Designing a nanobody against a Bifidobacterium DUF3310 domain-containing protein

Target, the DUF3310 domain-containing protein from Bifidobacterium: MNKHWVNDPINSPDHYTRSHPGMECIDLTVDTSFCMGNAIKYLWRYHSKGRPVEDLEKARWYLCRCIERGERIAWTRQQRDMLSRLIGQAETVVDCPEYRVWRGIALGDLDSALYDLDQLIEQEENQ

Starting nanobody binder, numbered sequentially along the chain: EVQLVESGGGLVQAGGSLRLSCAASGFTVSRNKMTWYRQAPGKEREWVAAISYHGITTYADSVKGRFTISRDNSKNTVYLQMNSLKPEDTAVYYCNVALLTGNFSLEEYWGQGTQVTVSS

This is the structural model for those sequences.
């Protein structure tokens, strides 16, 4: 039996959790750096914990650490497939900061991902 | 078809300058992070400079203050202006992009490289 942190998100349905059927966060983060893994974790879950701005700010903190450390990401094939599905699912939504954050992470454009994450935080603060 | 073609390399004396160009086709430079790498003989390829989708530039510590990355969207071209060149800058310089191609496939592309040789 697989152990994973999101094995029953049904009681907290939101746009993000409903958009990721059949994918688990650990499968994306398992081979990343500690900071990148945490940035992804908080970005993955921010809709489902009731404190979206706080989670996005945690994601921001770890993303800044990745940039500061000069991290270069080499995705495995499995990770690239997962990122492509996440980005492809978001493509049908109006151009929004969340799509651009995932796109930036997937393409290794972390400075742009940070810029778009700040836009996402502002958007969530105004909800 | 995605292509990256580097040019502008050559032989230059220490303290001199060169401008490298990376002409891109098959995608739009201004919508993607563009990166320069270099590889000296017997060494691993190392990151040199990047310009992000939003236009943010970053540099390796060894070239900061001497090299400038820029882009010309009308020519779909990225540049690396290299000033105050040193013999340790001798390398083949490569342009790089990662793209989401059709069906959201994540692919990475490299140019053929251009040789820069800095003599003392």
């Amino acid at each position: 039996m697989n152990k994973h942190w999101v094995n029953d998100p049904i009681n907290s349905p939101d746009h993000y959790t409903r958009s990721h059927p059949g994918m688990e966060c650990i499968d994306l983060t398992v081979d990343t750096s500690f900071c990148m893994g945490n940035a992804i974790k908080y970005l993955w879950r921010y809709h489902s914990k009731g404190r979206p701005v706080e989670d996005l700010e945690k994601a921001r903190w770890y993303l800044c650490r990745c940039i500061e450390r000069g991290e270069r990401i080499a995705w495995t094939r499995q990770q690239r497939d997962m990122l492509s599905r996440l980005i492809g699912q978001a493509e049908t939504v109006v151009d929004c900061p969340e799509y651009r954050v995932w796109r930036g992470i997937a393409l290794g454009d972390l400075d742009s991902a940070l810029y778009d994450l700040d836009q996402l935080i502002e958007q969530e603060e105004n909800q | 078809e995605v292509q990256l073609v580097e040019s502008g390399g050559g032989l230059v004396q220490a303290g001199g300058s060169l401008r490298l160009s990376c002409a891109a086709s098959g995608f739009t430079v201004s919508r993607n992070k563009m990166t320069w790498y270099r590889q000296a003989p017997g060494k691993e390829r190392e990151w040199v400079a990047a310009i992000s989708y939003h236009g943010i530039t970053t540099y390796a510590d060894s070239v900061k203050g001497r090299f400038t990355i820029s882009r010309d969207n009308s020519k779909n071209t990225v540049y690396l202006q290299m000033n105050s060149l040193k013999p340790e800058d001798t390398a083949v310089y490569y342009c790089n992009v990662a793209l989401l191609t059709g069906n959201f496939s994540l692919e990475e592309y490299w140019g053929q490289g251009t040789q820069v040789t800095v003599s003392s």

All structures and binding effects here are predicted by computer, and none is measured in a laboratory.

1. Does R31K, in the binder's CDR1, damage predicted binding? It doesn't; binding is stable. Binder Arg31 hydrogen-bonds to target Arg103 through its backbone, and lysine does the same, which probably explains why the side chain can be swapped. The starting design remains the parent sequence, the best so far and the basis for the next variant.

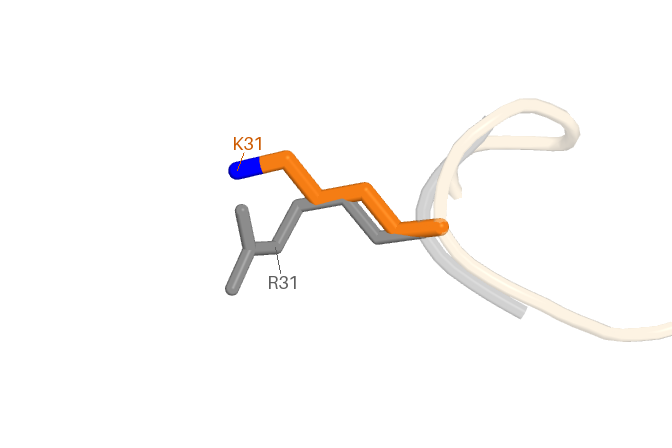
R31K has no target residue near enough to draw; close-ups show the old side chain in gray, the new one in orange and target residues in blue. Only one of the repeated predictions is pictured each time, with dashes for its possible hydrogen bonds; the description keeps to bonds found in a majority of the models.

2. Is the L106T variant, in CDR3, a gain, a loss or neutral for predicted binding? Neutral. Binder Leu106 rests against target Arg80, Ala106 and Leu107, while the smaller threonine reaches only Leu107. Binder Leu100 now also meets target Leu107, which may offset the lost packing. The parent sequence stays as it is.

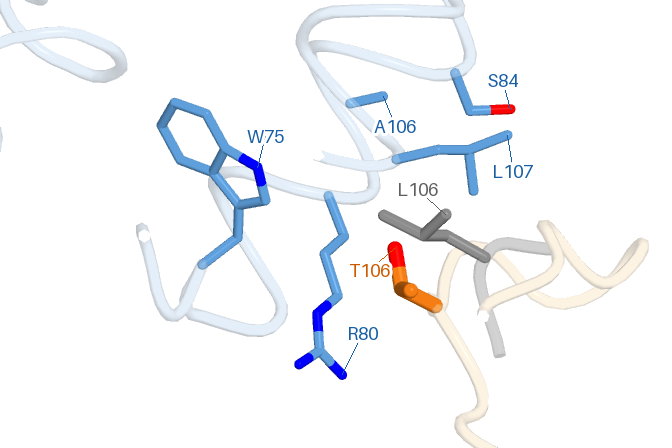
L106T with target Trp75, Arg80, Ser84, Ala106 and Leu107.

3. Would you keep the F104K variant, also in CDR3, or drop it? Keep it; predicted binding improves. Like phenylalanine, binder Lys104 lies against target Gly88 and makes a backbone hydrogen bond to target Ser84. Its positive tip adds a salt bridge with target Glu91, a plausible source of the gain. F104K enters the parent sequence.

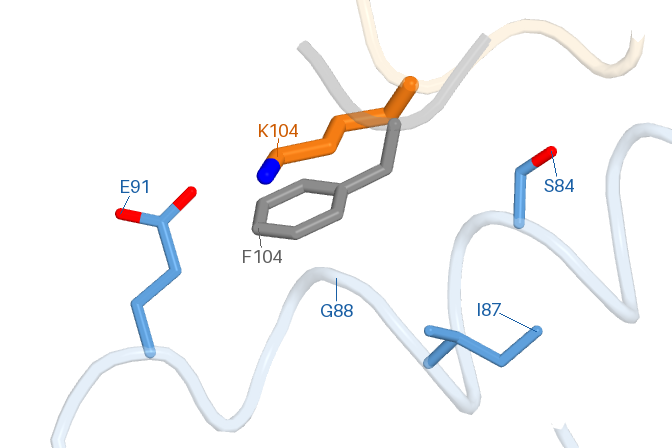
F104K with target Ser84, Ile87, Gly88 and Glu91.

4. Where does the I56L variant, in CDR2, land relative to the parent sequence? Below it in predicted binding, so Ile56 stays. Either side chain sits against target Asp111, and the variant even gains a contact between binder framework residue Trp47 and target Arg72. The contacts do not explain the loss, though isoleucine's branching close to the backbone may suit this spot better.

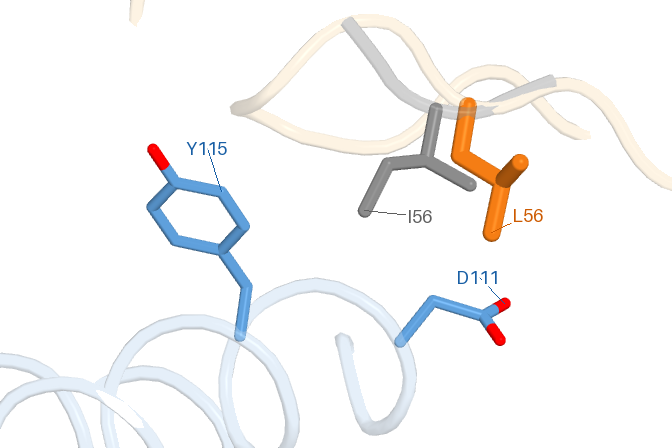
I56L with target Asp111 and Tyr115.

5. Do N32E, S52N, Y53H and L106F together damage predicted binding? They do; binding suffers badly, and no reliable pose emerges. In the parent sequence, binder Asn32 hydrogen-bonds to target Arg103, Ser52 to target Ser112, and the Tyr53 backbone to target Asp109 and Ser112, while Leu106 supplies nonpolar packing. With all three CDRs altered at once, no single change can be blamed, and none is kept.

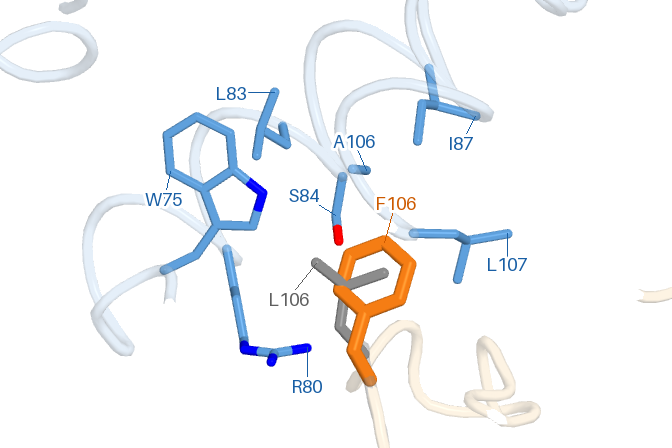
L106F with target Trp75, Arg80, Leu83, Ser84, Ile87, Ala106 and Leu107.

6. How would you label the Y53F variant, in CDR2: gain, loss or neutral? Neutral in the prediction, so the parent sequence stands. Removing the hydroxyl leaves the backbone hydrogen bonds to target Asp109 and Ser112 intact, and the ring now leans on target Arg100. Elsewhere, binder Lys104 loses its salt bridge with target Glu91. These effects may cancel, or the bridge may matter less than variant 3 suggests.

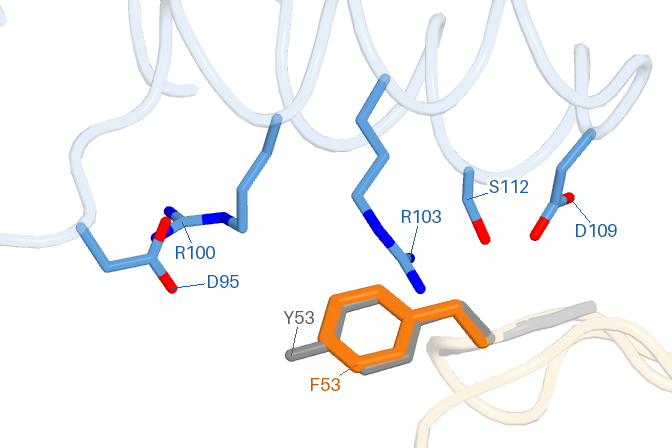
Y53F with target Asp95, Arg100, Arg103, Asp109 and Ser112.

7. Would you keep or drop the variant combining Y53K and L106I? Either way; predicted binding doesn't shift, and the parent sequence is retained. Binder Lys53 preserves the backbone bonds, packs against target Ser112 and forms a salt bridge with target Asp116, but sits near the like charge of target Arg103. Binder Ile106 keeps leucine's packing and adds a backbone hydrogen bond to target Arg80. Binder Trp47 gains contact with target Arg72, while binder Arg31 loses its bond to Arg103 and binder His54 its packing against Asp116. Gains and losses appear to balance.

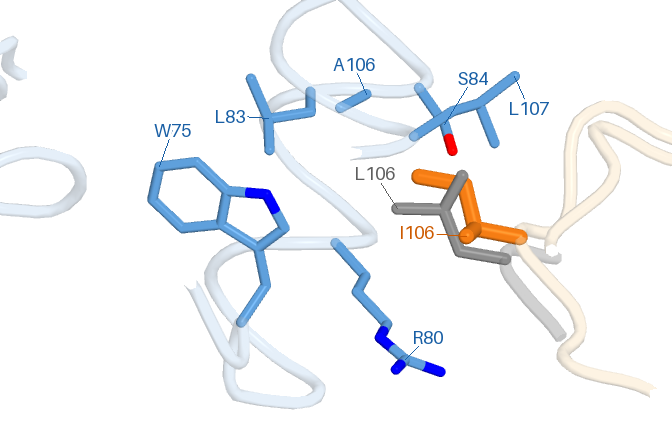
L106I with target Trp75, Arg80, Leu83, Ser84, Ala106 and Leu107.

8. Where does the L106E variant stand against the parent sequence? Below it in predicted binding, and it is dropped. Glutamate finds no lasting contact where leucine packed, and the binder shifts. Binder Leu100 moves from target Ile87 to target Ala106, and binder Lys104 loses its bonds to target Ser84 and Glu91. Binder Glu107 now meets target Arg80, and binder Arg31 comes close to the like charge of target Arg103. A charged group probably suits the largely nonpolar site of position 106 poorly, even with Arg80 beside it.

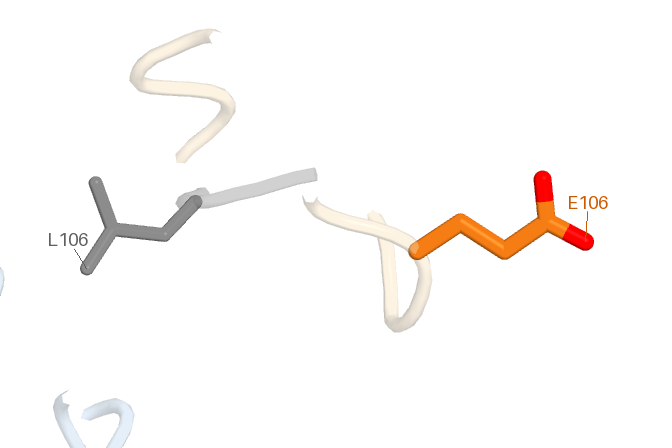
L106E, with the parent binder laid onto the variant's pose and no target residue near enough to draw.

9. Does the combination of N32Y, T58P, A98P and L106N harm predicted binding? It does, severely, leaving no dependable pose. The changes replace binder Asn32, which bonds to target Arg103, and put a polar amide in place of Leu106. Binder Thr58 and Ala98 only graze target Asp111 and Leu107, respectively, but prolines there could distort the backbone. The causes cannot be separated, and the parent sequence is unchanged.

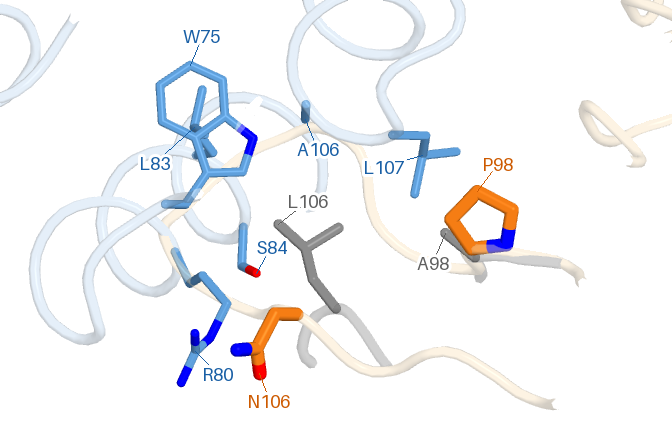
L106N and A98P, laid onto the parent sequence's pose, with target Trp75, Arg80, Leu83, Ser84, Ala106 and Leu107.

10. Is the variant pairing H54F with L100F a gain, a loss or neutral? A large predicted loss, with no trustworthy pose, so neither change is kept. Binder His54, in CDR2, nestles against target Ser112, Tyr115 and Asp116, hydrogen-bonding to Asp116 and, through its backbone, to Ser112. Phenylalanine offers a ring but no polar group for Asp116. In CDR3, a ring may also fit less well than Leu100 against target Ile87. Either change could be responsible.

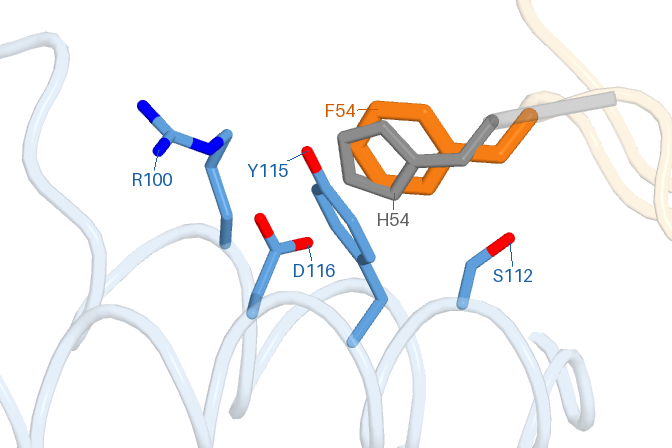
H54F with target Arg100, Ser112, Tyr115 and Asp116.

11. Would you keep the variant carrying Y53K, H54Y, L106I and E108D, or drop it? Keep it; predicted binding improves, and it becomes the parent sequence. Binder Lys53 and Ile106 make the same contacts as in variant 7. Binder Tyr54, a ring with a polar group, preserves all of histidine's interactions, including the hydrogen bond to target Asp116. In CDR3, Asp108 forms a salt bridge with target Arg80, where the longer glutamate had no steady partner. Binder Trp47 and Ala98 also settle against target Arg72 and Leu107, respectively. Since Y53K with L106I was neutral, the gain seems to need H54Y, E108D or both.

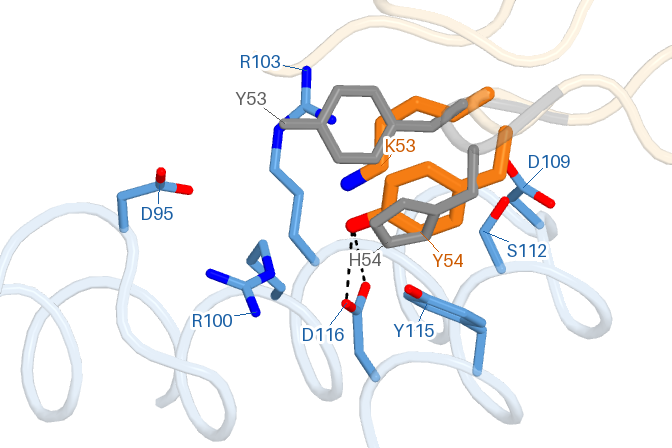
H54Y and Y53K with target Asp95, Arg100, Arg103, Asp109, Ser112, Tyr115 and Asp116.

12. Where does the variant with K53Y and E107Q land relative to the parent sequence? Below it in predicted binding, so both changes are discarded. Returning to tyrosine keeps the backbone bonds and removes the like charge near target Arg103, but gives up the packing on target Ser112 and the salt bridge with target Asp116. Binder residue 107, in CDR3, only brushes target Arg80 in either form, although glutamine removes a negative charge near that arginine. Weaker charge pairing at either site could explain the loss.

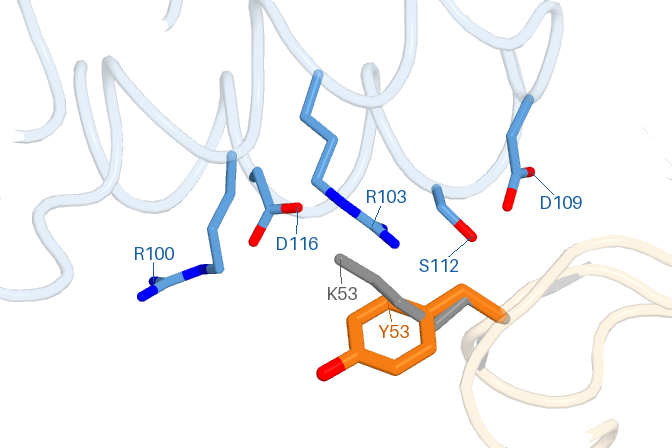
K53Y with target Arg100, Arg103, Asp109, Ser112 and Asp116.

13. Does L99G, in CDR3, damage predicted binding? It does; binding suffers greatly, with no reliable pose, and Leu99 stays. This binder residue makes only glancing contact with target Leu107, so lost contacts hardly explain the result. Glycine removes the side chain and frees the backbone, which suggests that position 99 helps hold the loop in shape.

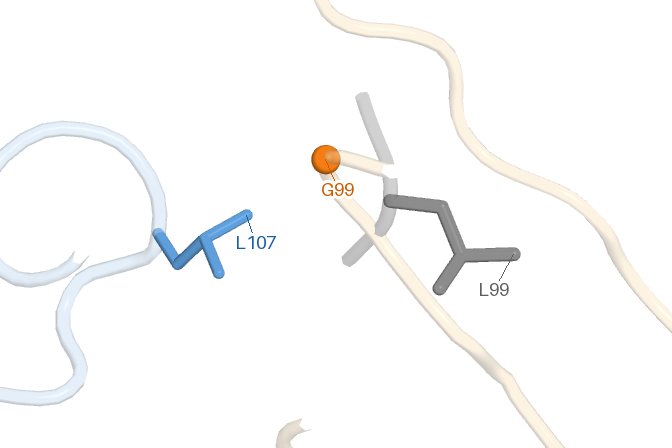
L99G with target Leu107.

14. Would you call the A98V variant, at the base of CDR3, a gain, a loss or neutral? A predicted gain, and it joins the parent sequence. Binder Ala98 already packs against target Leu107, and valine has the same partner. No new contact appears, but the larger nonpolar side chain probably fills the space beside that leucine more snugly.

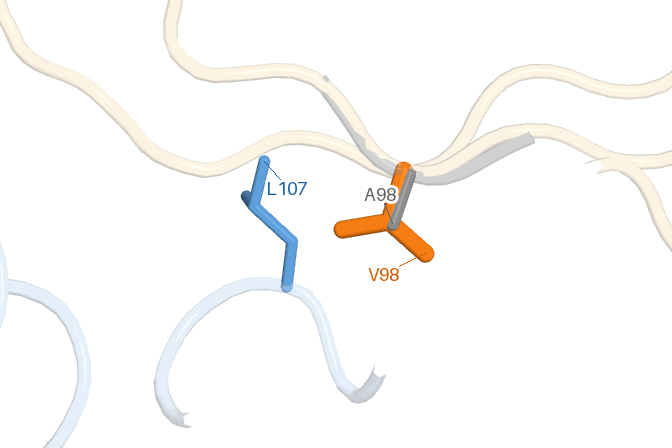
A98V with target Leu107.

15. Should the I106W variant be kept or dropped? Drop it; predicted binding falls sharply. Tryptophan retains isoleucine's packing and backbone bond with target Arg80 and reaches target Trp75, Leu83 and Ala106. However, it loses target Leu107, and binder Leu100 comes away from target Ile87. The bulky ring seems to win its new contacts by disturbing the fit of the rest of CDR3.

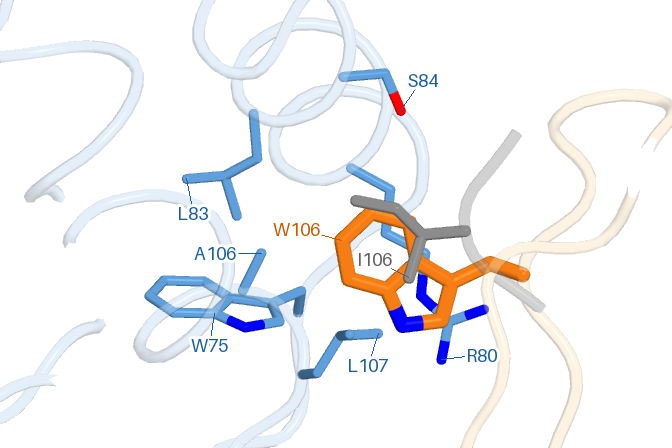
I106W with target Trp75, Arg80, Leu83, Ser84, Ala106 and Leu107.

16. Where does the variant with Y54R, L100F, K104D and I106M fall relative to the parent sequence? Far below it in predicted binding, and nothing is carried forward. Binder Arg54 still touches target Ser112 and Tyr115, but loses tyrosine's hydrogen bonds and all contact with target Asp116. Nearby, binder Lys53 loses its bonds to Ser112 and Asp116, and binder Ser52 switches from Ser112 to target Asp111. In CDR3, Phe100 spreads from target Ile87 onto Arg103 and Leu107, Asp104 keeps the backbone bond to target Ser84, and Met106 trades target Leu107 for Ala106. The broken CDR2 bonds are a plausible cause, but no change is tested alone.

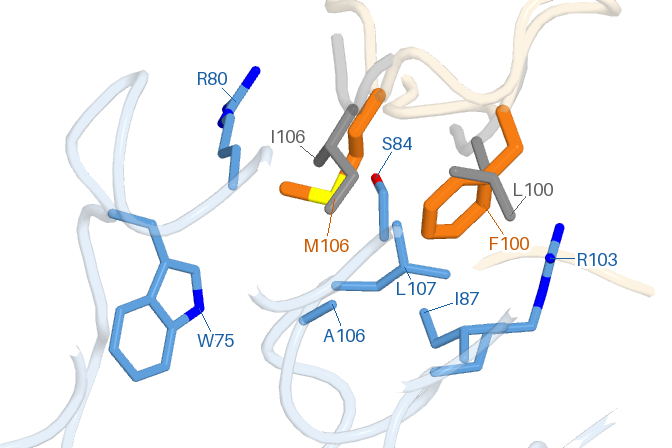
I106M and L100F with target Trp75, Arg80, Ser84, Ile87, Arg103, Ala106 and Leu107.

17. Do K33I and L99Y together damage predicted binding? They don't; binding improves, and both enter the parent sequence. In CDR1, Ile33 gives up lysine's hydrogen bond to the backbone of target Gly108 but still rests on target Asp109. Binder Tyr99, like leucine, only skims target Leu107. Hydrogen bonds to target Arg103 return from binder Asn32 and the Arg31 backbone, although binder Lys53 now also lies near the like charge of target Arg100. Better seating of CDR1 may explain the gain, but the credit cannot be divided between the changes.

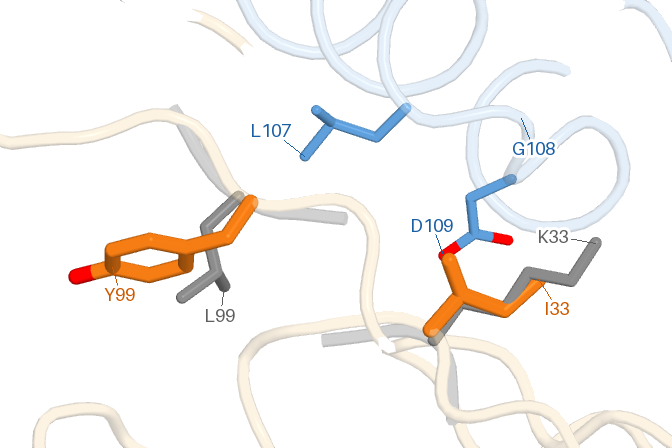
K33I and L99Y with target Leu107, Gly108 and Asp109.

18. Is the Y54K variant a gain, a loss or neutral? A large predicted loss, without a dependable pose, so Tyr54 stays. Lysine might seem a natural partner for target Asp116, but binder Lys53 already pairs with that residue. Tyrosine hydrogen-bonds to Asp116 while also packing against it and target Ser112 and Tyr115, and a flexible charged chain probably cannot replace that ring.

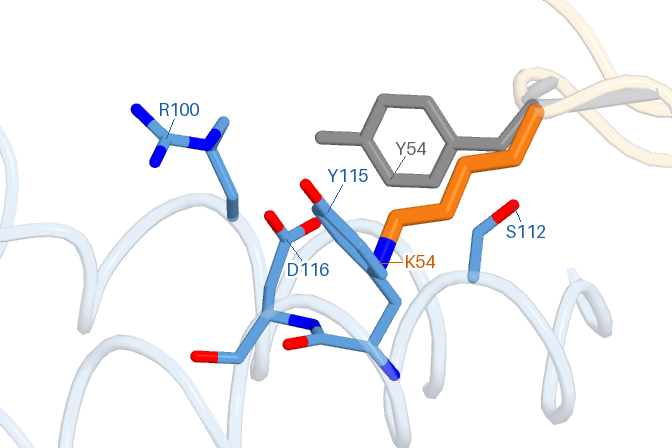
Y54K, laid onto the parent sequence's pose, with target Arg100, Ser112, Tyr115 and Asp116.

The best design overall is variant 17, which carries K33I, Y53K, H54Y, A98V, L99Y, F104K, L106I and E108D. It is predicted to bind far better than the starting nanobody, and its interface is modelled with confidence.

Final sequence: EVQLVESGGGLVQAGGSLRLSCAASGFTVSRNIMTWYRQAPGKEREWVAAISKYGITTYADSVKGRFTISRDNSKNTVYLQMNSLKPEDTAVYYCNVVYLTGNKSIEDYWGQGTQVTVSS

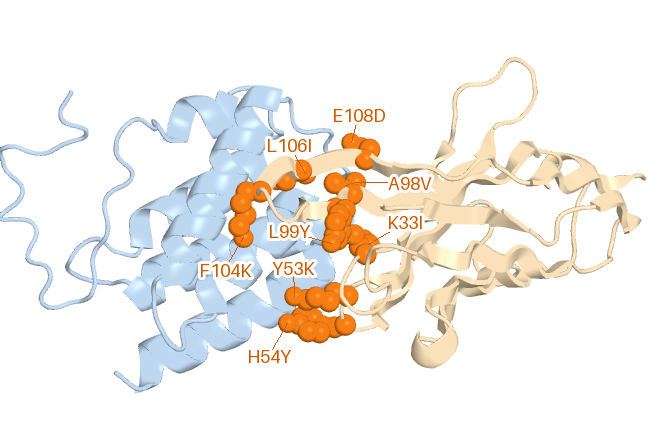
The whole final complex, with the target in pale blue, the binder in pale orange and side chains that differ from the start as orange spheres.

On the helical surface formed by target Ser112, Tyr115 and Asp116, the predictions favor a ring that can hydrogen-bond at binder position 54, either tyrosine or histidine. Beside it, the backbone of position 53 bonds to target Asp109 and Ser112 with several different side chains, and lysine adds a bridge to Asp116. Isoleucine is preferred to leucine at 56, against target Asp111. In CDR1, Asn32 and the backbone of position 31 hold target Arg103, while Ile33 rests on Asp109.

For CDR3, the predictions favor moderately sized nonpolar side chains: Val98 and Ile106 against target Leu107, and Leu100 against target Ile87. Position 106 also tolerates leucine or threonine, and position 99 seems to need a substantial side chain despite its scant contact. Complementary charges flank this packing, with binder Lys104 facing target Glu91 and binder Asp108 facing target Arg80, though only the lysine is tested alone.

The predictions argue against lysine at 54, glycine at 99, and glutamate or tryptophan at 106. Prolines at 58 and 98, replacements for Asn32, phenylalanine at 100, and phenylalanine or arginine at 54 are suspect, but they appear only alongside other changes. Extra contacts are not enough in themselves: the favored changes fill space or pair charges while leaving the CDR2 hydrogen bonds and CDR3 packing in place.